# Side-chain variants of a minibinder against a DUF2914 protein

The target is a DUF2914 domain-containing protein from *Chitinophaga*.

Target sequence: MSVRMILLCGILIWSSCNNSNTTTKFIYLPKLEHKGMADIDLQLKPVWYQYALIENAPDNIDSLQHLIKHYSDSIVNKAAVEGHYARYFIQFFNHSGNTESYTKGKDDFWDTHNDLSQEMEDYRGEYRYEACPTDSLRGVWSIEVKSGDVFQRDTILNNCKN

Starting binder sequence: MPEFAPPPLTPEQAAEAKAIIKAKLGKKSPVMVEVAEFAFEVMNPNDEGSAEFRKEKLEKIYELEPLLTDNEFSEALSVAWEVLEELRSKQ

This is the structural model for those sequences.
Amino acid sequence: MSVRMILLCGILIWSSCNNSNTTTKFIYLPKLEHKGMADIDLQLKPVWYQYALIENAPDNIDSLQHLIKHYSDSIVNKAAVEGHYARYFIQFFNHSGNTESYTKGKDDFWDTHNDLSQEMEDYRGEYRYEACPTDSLRGVWSIEVKSGDVFQRDTILNNCKN
Amino acid sequence: MPEFAPPPLTPEQAAEAKAIIKAKLGKKSPVMVEVAEFAFEVMNPNDEGSAEFRKEKLEKIYELEPLLTDNEFSEALSVAWEVLEELRSKQ
Repeated sequence: MSVRMILLCGILIWSSCNNSNTTTKFIYLPKLEHKGMADIDLQLKPVWYQYALIENAPDNIDSLQHLIKHYSDSIVNKAAVEGHYARYFIQFFNHSGNTESYTKGKDDFWDTHNDLSQEMEDYRGEYRYEACPTDSLRGVWSIEVKSGDVFQRDTILNNCKN
Repeated sequence: MPEFAPPPLTPEQAAEAKAIIKAKLGKKSPVMVEVAEFAFEVMNPNDEGSAEFRKEKLEKIYELEPLLTDNEFSEALSVAWEVLEELRSKQ
């Protein structure tokens, strides 16, 4: 077992008492997970949406992107998405007074209005899949991150082209 | 660019789909049955129809949505999709 592998997970959390509230932590929101159908261009297509909060997300946009990608890589099963869904995402929001209720089991996505949206100040990014326009069996994986008013977007994997 | 359209279901398969939808949802809610039937019409490629046809059916679905809980609405749409996919697999 590598000391560095333990250090990446354990020691960042454990590095000192005065750092306990500054460690970035992801909180998955299972009650907001949605597998269903969405209206995409006047067609009903299968979608899968997930949501998570970030405690102590960094302001540095490259650091934020690295953390979101690393977390997403650990939970996303691309084989379960590709060929099965027209759209998939996991969206990330700051853990704040505006989002805290979701950690307490605030409503399923469909029960009263999932108020989480990309327009919110708390929005920090998404890891996303979109099926190709002409081939529902393949698609594009991408990441978007936001820090303040600055957005950064990258393609992770594009299976639509050679 | 639009997706390729799969072969349309036969009229017999479409009637079978609606019967299966009624069997799965009829004891839960007649509104869920209506939503699922309209959703099936939008999803079924036999609608060579225009954006107008799909828009019309979607509007009917959205008029019914407030009569269902979010979970009921999602289930109705999912049942319609599952039935369509099952019947497509038999073509």

Every structure and effect described here is a computed prediction, not a measurement.

## 1. L77I

The first step makes the swap L77I in binder helix 4, and the modelled interface deteriorates. In the starting design, Leu77 rests against target Met37. The variant cannot be placed reliably on the target, so its contacts are unknown. Isoleucine is as large as leucine but branches nearer the backbone, which may spoil the fit. The starting design remains the template, the best design so far and the basis for the next swap.

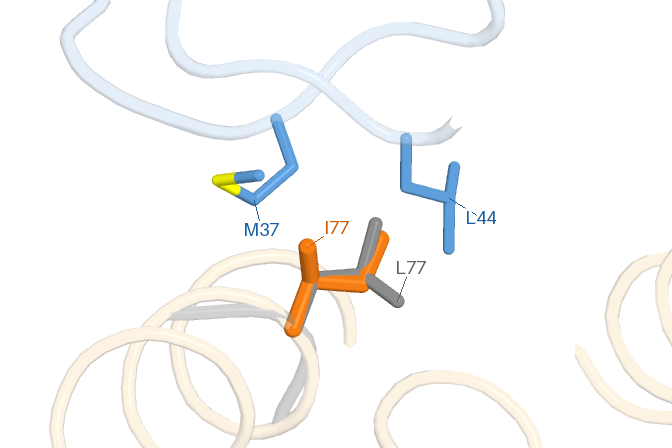
L77I overlaid on the starting pose, with the old side chain in gray, the new one in orange and target Met37 and Leu44 in blue. In every panel, a dashed line is a polar contact in that particular model; the discussion ignores those that don't recur across predictions.

## 2. R54L

R54L, in helix 3, gives a large predicted loss. Binder Arg54 donates a hydrogen bond to the backbone of target Leu42 and lies against both Leu42 and Gln43. No dependable binding geometry emerges for the variant. Leucine is shorter and has no side-chain donor, so the swap probably removes an anchor to this target loop. Arg54 stays.

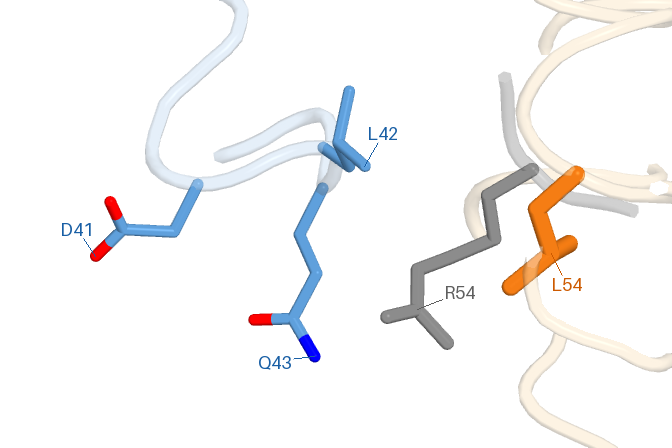
R54L overlaid on the template's pose, with target Asp41, Leu42 and Gln43.

## 3. N71K

With N71K in helix 4, the binder is predicted to bind more tightly. Asn71 only grazes target Asp108 and Trp110, whereas Lys71 settles against Trp110. The methylene groups of lysine can cover part of an aromatic ring while its charged tip stays solvated, a plausible source of the gain. This variant becomes the template.

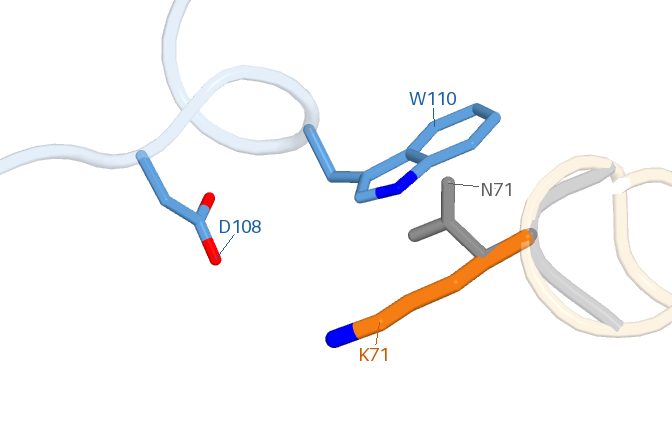
N71K beside target Asp108 and Trp110, with the previous binder overlaid on the new pose.

## 4. A51R

The helix 3 swap A51R leaves predicted binding about the same. Ala51 has only marginal contact with target Leu42, while Arg51 leans on that residue and forms a salt bridge with target Asp41. The added contacts bring no clear benefit, perhaps because desolvating the charges and ordering a flexible side chain offset them. The template is unchanged.

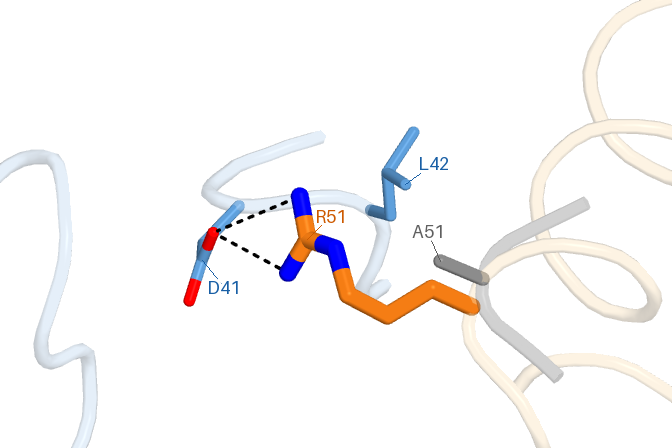
A51R with target Asp41 and Leu42.

## 5. L58W/K71V/S78T

This step combines L58W/K71V/S78T, and the modelled interface deteriorates sharply. In the template, Leu58 of helix 3 sits against target Leu42 and Leu44. On helix 4, Lys71 meets target Trp110, and Ser78 skims target Gly36 and Met37. The variant's position on the target is uncertain. Tryptophan may crowd the two target leucines, but its effect cannot be separated from those of the other swaps. None is kept.

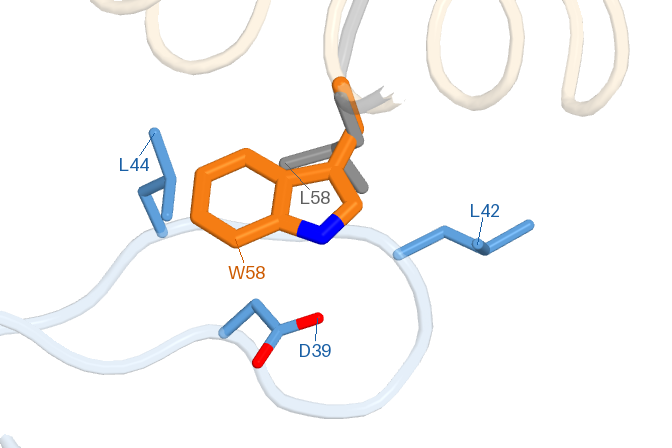
L58W overlaid on the template's pose, with target Asp39, Leu42 and Leu44.

## 6. D70P

D70P, in helix 4, is expected neither to help nor to hurt appreciably. Both Asp70 and Pro70 lie against target Trp110, which suggests that this contact does not need a carboxylate. Proline often disrupts helices, yet it appears tolerated here. The template retains Asp70.

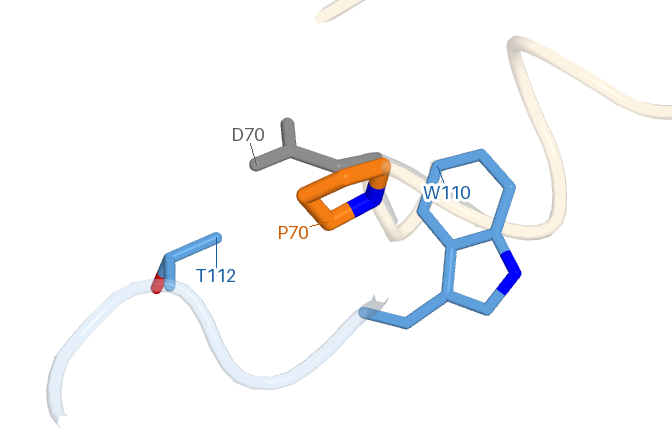
D70P with target Trp110 and Thr112.

## 7. K71F

A large predicted loss follows K71F. The template's Lys71 lies along target Trp110, but the phenylalanine variant yields no trustworthy arrangement of the complex. Aromatic rings can pair well, provided that they meet at a suitable angle and distance. A rigid ring may be unable to do so from this position, where lysine can bend to fit. Lys71 is kept.

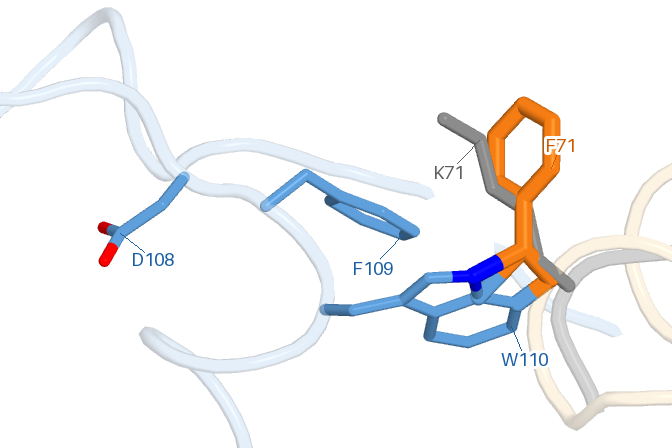
K71F with target Asp108, Phe109 and Trp110.

## 8. L58I

The L58I variant is predicted to bind much more weakly. Binder Leu58 nestles against target Leu42 and Leu44, while the placement of the variant is too doubtful to assign contacts. Since size and hydrophobicity hardly change, side-chain shape is the likely cause. The swap is dropped.

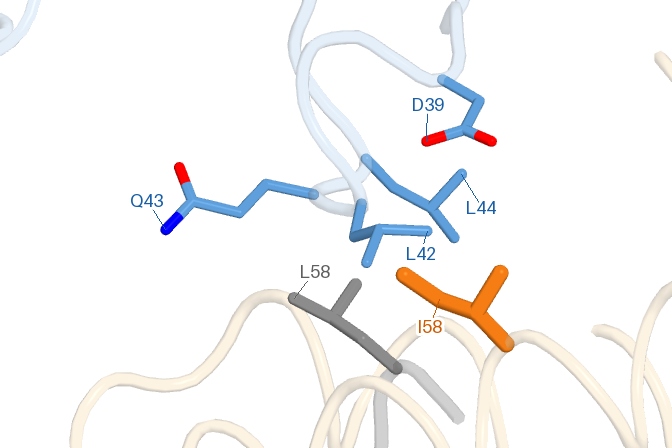
L58I with target Asp39, Leu42, Gln43 and Leu44.

## 9. P45S

The modelled interface improves with P45S, in the loop between binder helices 2 and 3. Pro45 makes no consistent contact with the target, whereas Ser45 forms a backbone hydrogen bond to target Gln43, and binder Val42 gains one to the same residue. Replacing proline restores an amide hydrogen and frees the backbone, which may let this segment align with the target strand. The swap enters the template alongside N71K.

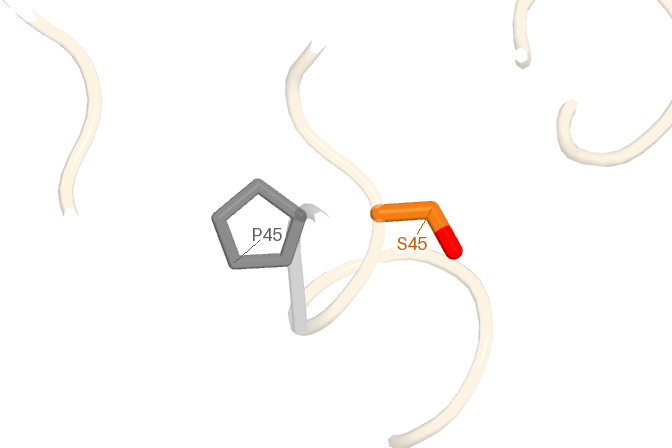
P45S, with no target residue near enough to be drawn.

## 10. A39W

A39W, in helix 2, is expected to hurt severely. Binder Ala39 just reaches target Leu44, and with tryptophan in its place the binder has no well-defined position on the target. A light contact need not mean that there is a cavity to fill, and the bulky indole probably exceeds the available space. Ala39 remains.

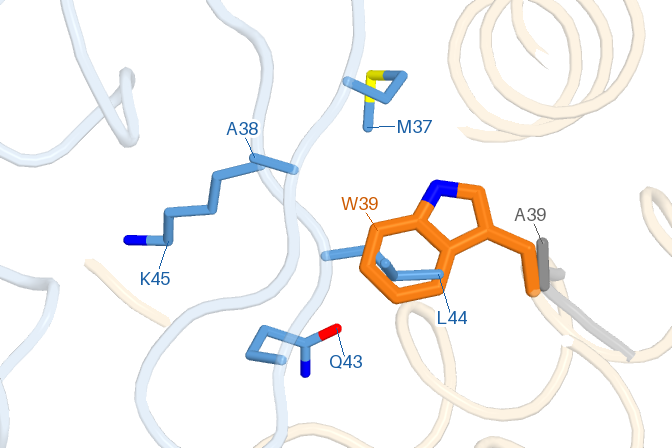
A39W overlaid on the template's pose, with target Met37, Ala38, Gln43, Leu44 and Lys45.

## 11. L77I

Made on the template carrying P45S/N71K, L77I produces a large predicted loss. Leu77 still contacts target Met37, and the isoleucine variant again lacks a reliable bound geometry. The gains elsewhere do not appear to relax the preference for leucine, which is retained.

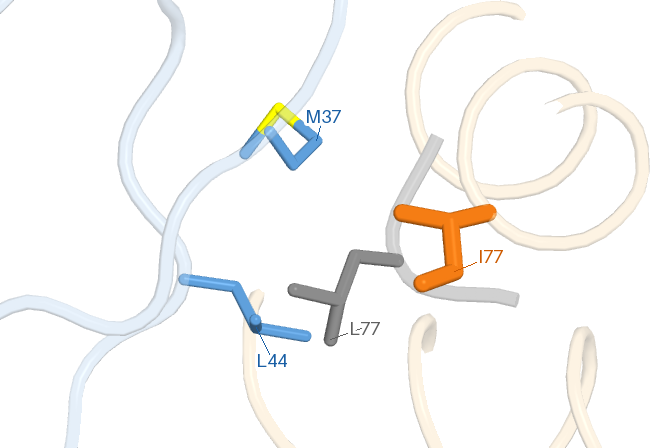
L77I with target Met37 and Leu44.

## 12. W81I

With W81I in helix 4, the binder is predicted to bind far more weakly. Trp81 spans Met37 and Pro46, both in target strands. The variant's contacts cannot be read with confidence, but isoleucine is probably too small to cover the surface that the broad, flat indole occupies. The template keeps Trp81.

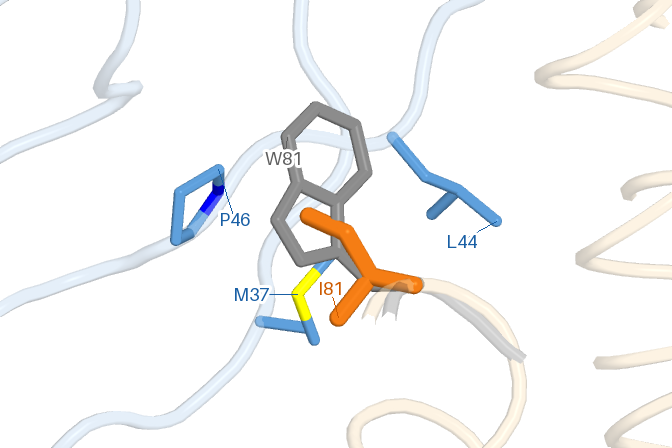
W81I overlaid on the template's pose, with target Met37, Leu44 and Pro46.

## 13. L58V

The modelled interface deteriorates greatly with L58V. In the current template, Leu58 touches target Asp39, Leu42 and Leu44; how the variant would sit is unresolved. Valine is shorter than leucine and, like isoleucine, branches at the β-carbon, so it may both fit this patch poorly and be less favorable in the helix. Leu58 stays.

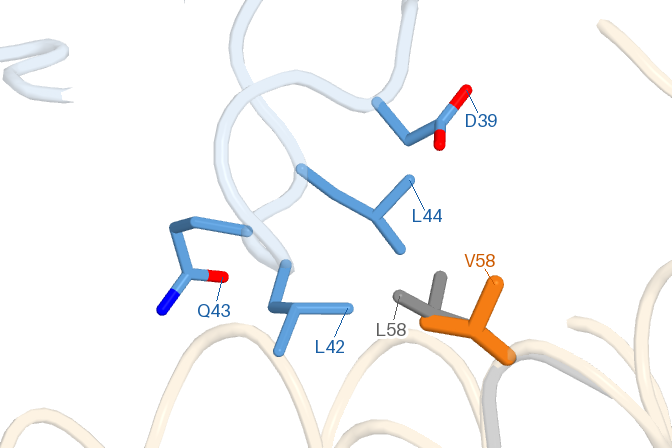
L58V overlaid on the template's pose, with target Asp39, Leu42, Gln43 and Leu44.

## 14. A51R/D70E/S78V

Together, A51R/D70E/S78V give a predicted gain. All three original residues make only glancing contacts in the template. Arg51 now forms a salt bridge with target Asp41 and rests on Leu42, Glu70 lies against target Trp110, and Val78 covers target Gly36. Binder Trp81 also gains a contact with target Lys35.

Glycine leaves a strand surface open, which may suit a compact nonpolar partner such as valine. A51R alone is neutral in step 4, but on a different template, so no single swap can take the credit. All three are carried forward.

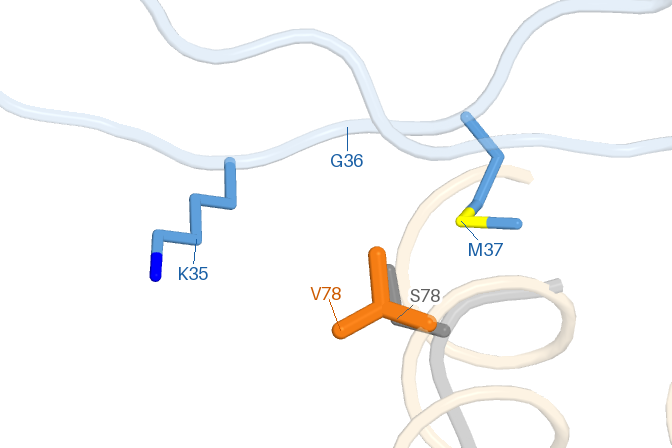
S78V with target Lys35, Gly36 and Met37.

## 15. L58Y

L58Y is expected to hurt greatly. Tyr58 keeps the contacts of leucine with target Asp39, Leu42 and Leu44, and adds a hydrogen bond to Asp39. However, binder Val42 and Ser45 lose their backbone hydrogen bonds to target Gln43, and Val42 no longer presses against it. Binder Glu3 also approaches the like-charged target Asp135. The larger ring may shift the binder, gaining one local bond at the expense of the neighboring interface. The swap is not adopted.

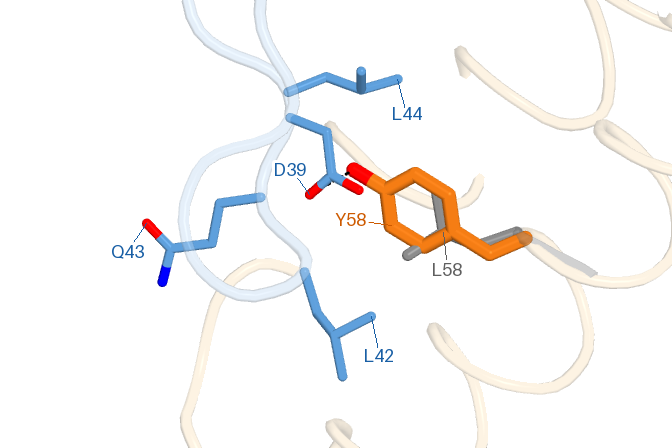
L58Y beside target Asp39, Leu42, Gln43 and Leu44, with the previous binder overlaid on the new pose.

## 16. M1L/K71F/L77Y

The combination M1L/K71F/L77Y brings a large predicted loss. At the binder's N-terminus, Met1 contacts target Arg138, while Leu1 finds no lasting partner. Phe71 meets target Asp111 instead of Trp110, and Tyr77 keeps target Met37 while also reaching Leu44. Binder Arg54 gains packing against target Leu42, but binder Val42, Ser45 and Asn46 all lose their hydrogen bonds to target Gln43.

Those lost bonds may explain the result. Step 7 makes K71F a suspect, although the share of each swap here is unknown. The template stands.

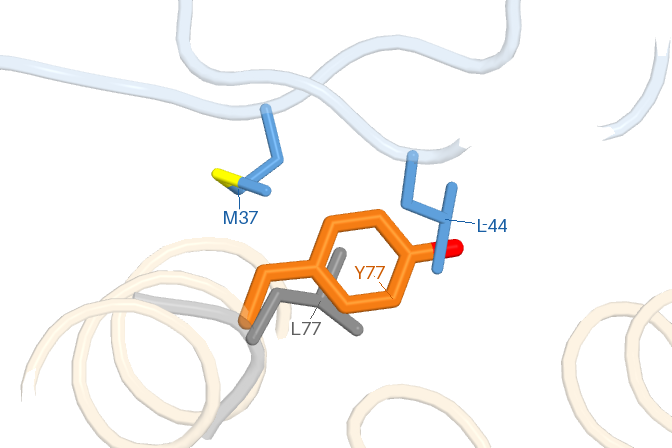
L77Y with target Met37 and Leu44.

## 17. W81I

When W81I is made on the template from step 14, the modelled interface deteriorates severely. Trp81 covers target Lys35, Met37 and Pro46, of which Ile81 reaches only Met37. Binder Val42 and Ser45 lose their backbone hydrogen bonds to target Gln43, and Val42 also loses its packing there. Binder Asn46 comes to rest against Gln43, and binder Glu70 gains a hydrogen bond to target His113, but these evidently do not compensate. The indole may therefore help to seat the whole binder, and it is retained.

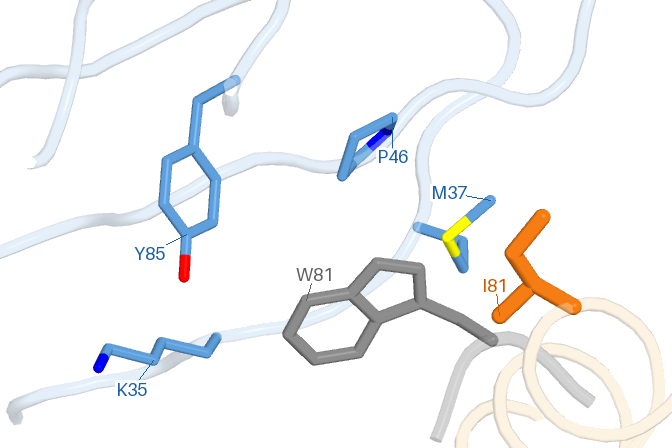
W81I with target Lys35, Met37, Pro46 and Tyr85.

## The best design and what the target favors

The best design is the template from step 14, which carries P45S/A51R/D70E/N71K/S78V. It is predicted to bind far more tightly than the starting design, and its interface is modelled with confidence.

Final binder sequence: MPEFAPPPLTPEQAAEAKAIIKAKLGKKSPVMVEVAEFAFEVMNSNDEGSREFRKEKLEKIYELEPLLTEKEFSEALVVAWEVLEELRSKQ

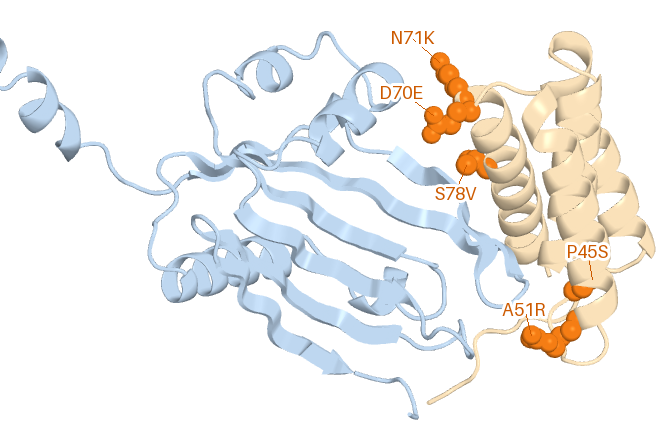
The final complex, with the target in pale blue, the binder in pale orange and the side chains that differ from the start as orange spheres.

The predictions favor a closely fitted nonpolar core. Binder Leu58 sits on target Asp39, Leu42 and Leu44, binder Leu77 on target Met37, and binder Trp81 across target Lys35, Met37 and Pro46. Binder Val42 and Met43 add cover on target Leu44, and a compact Val78 lies over target Gly36.

Around this core, the favored design makes specific polar contacts. Binder Arg54 bonds to the backbone of target Leu42, and binder Tyr62, which is not varied, bonds to target Asp39. With serine in place of proline at position 45, binder Val42, Ser45 and Asn46 all bond to target Gln43. Against target Trp110, binder position 71 does better with lysine than with asparagine or phenylalanine. Binder positions 51 and 70 seem more permissive, and hold arginine and glutamate in the best design.

The predictions argue against β-branched residues at binder positions 58 and 77, large rings at 39, 58 and 71, and shorter aliphatic replacements for Arg54 or Trp81. They also disfavor variants that add a local contact while giving up the backbone hydrogen bonds to target Gln43.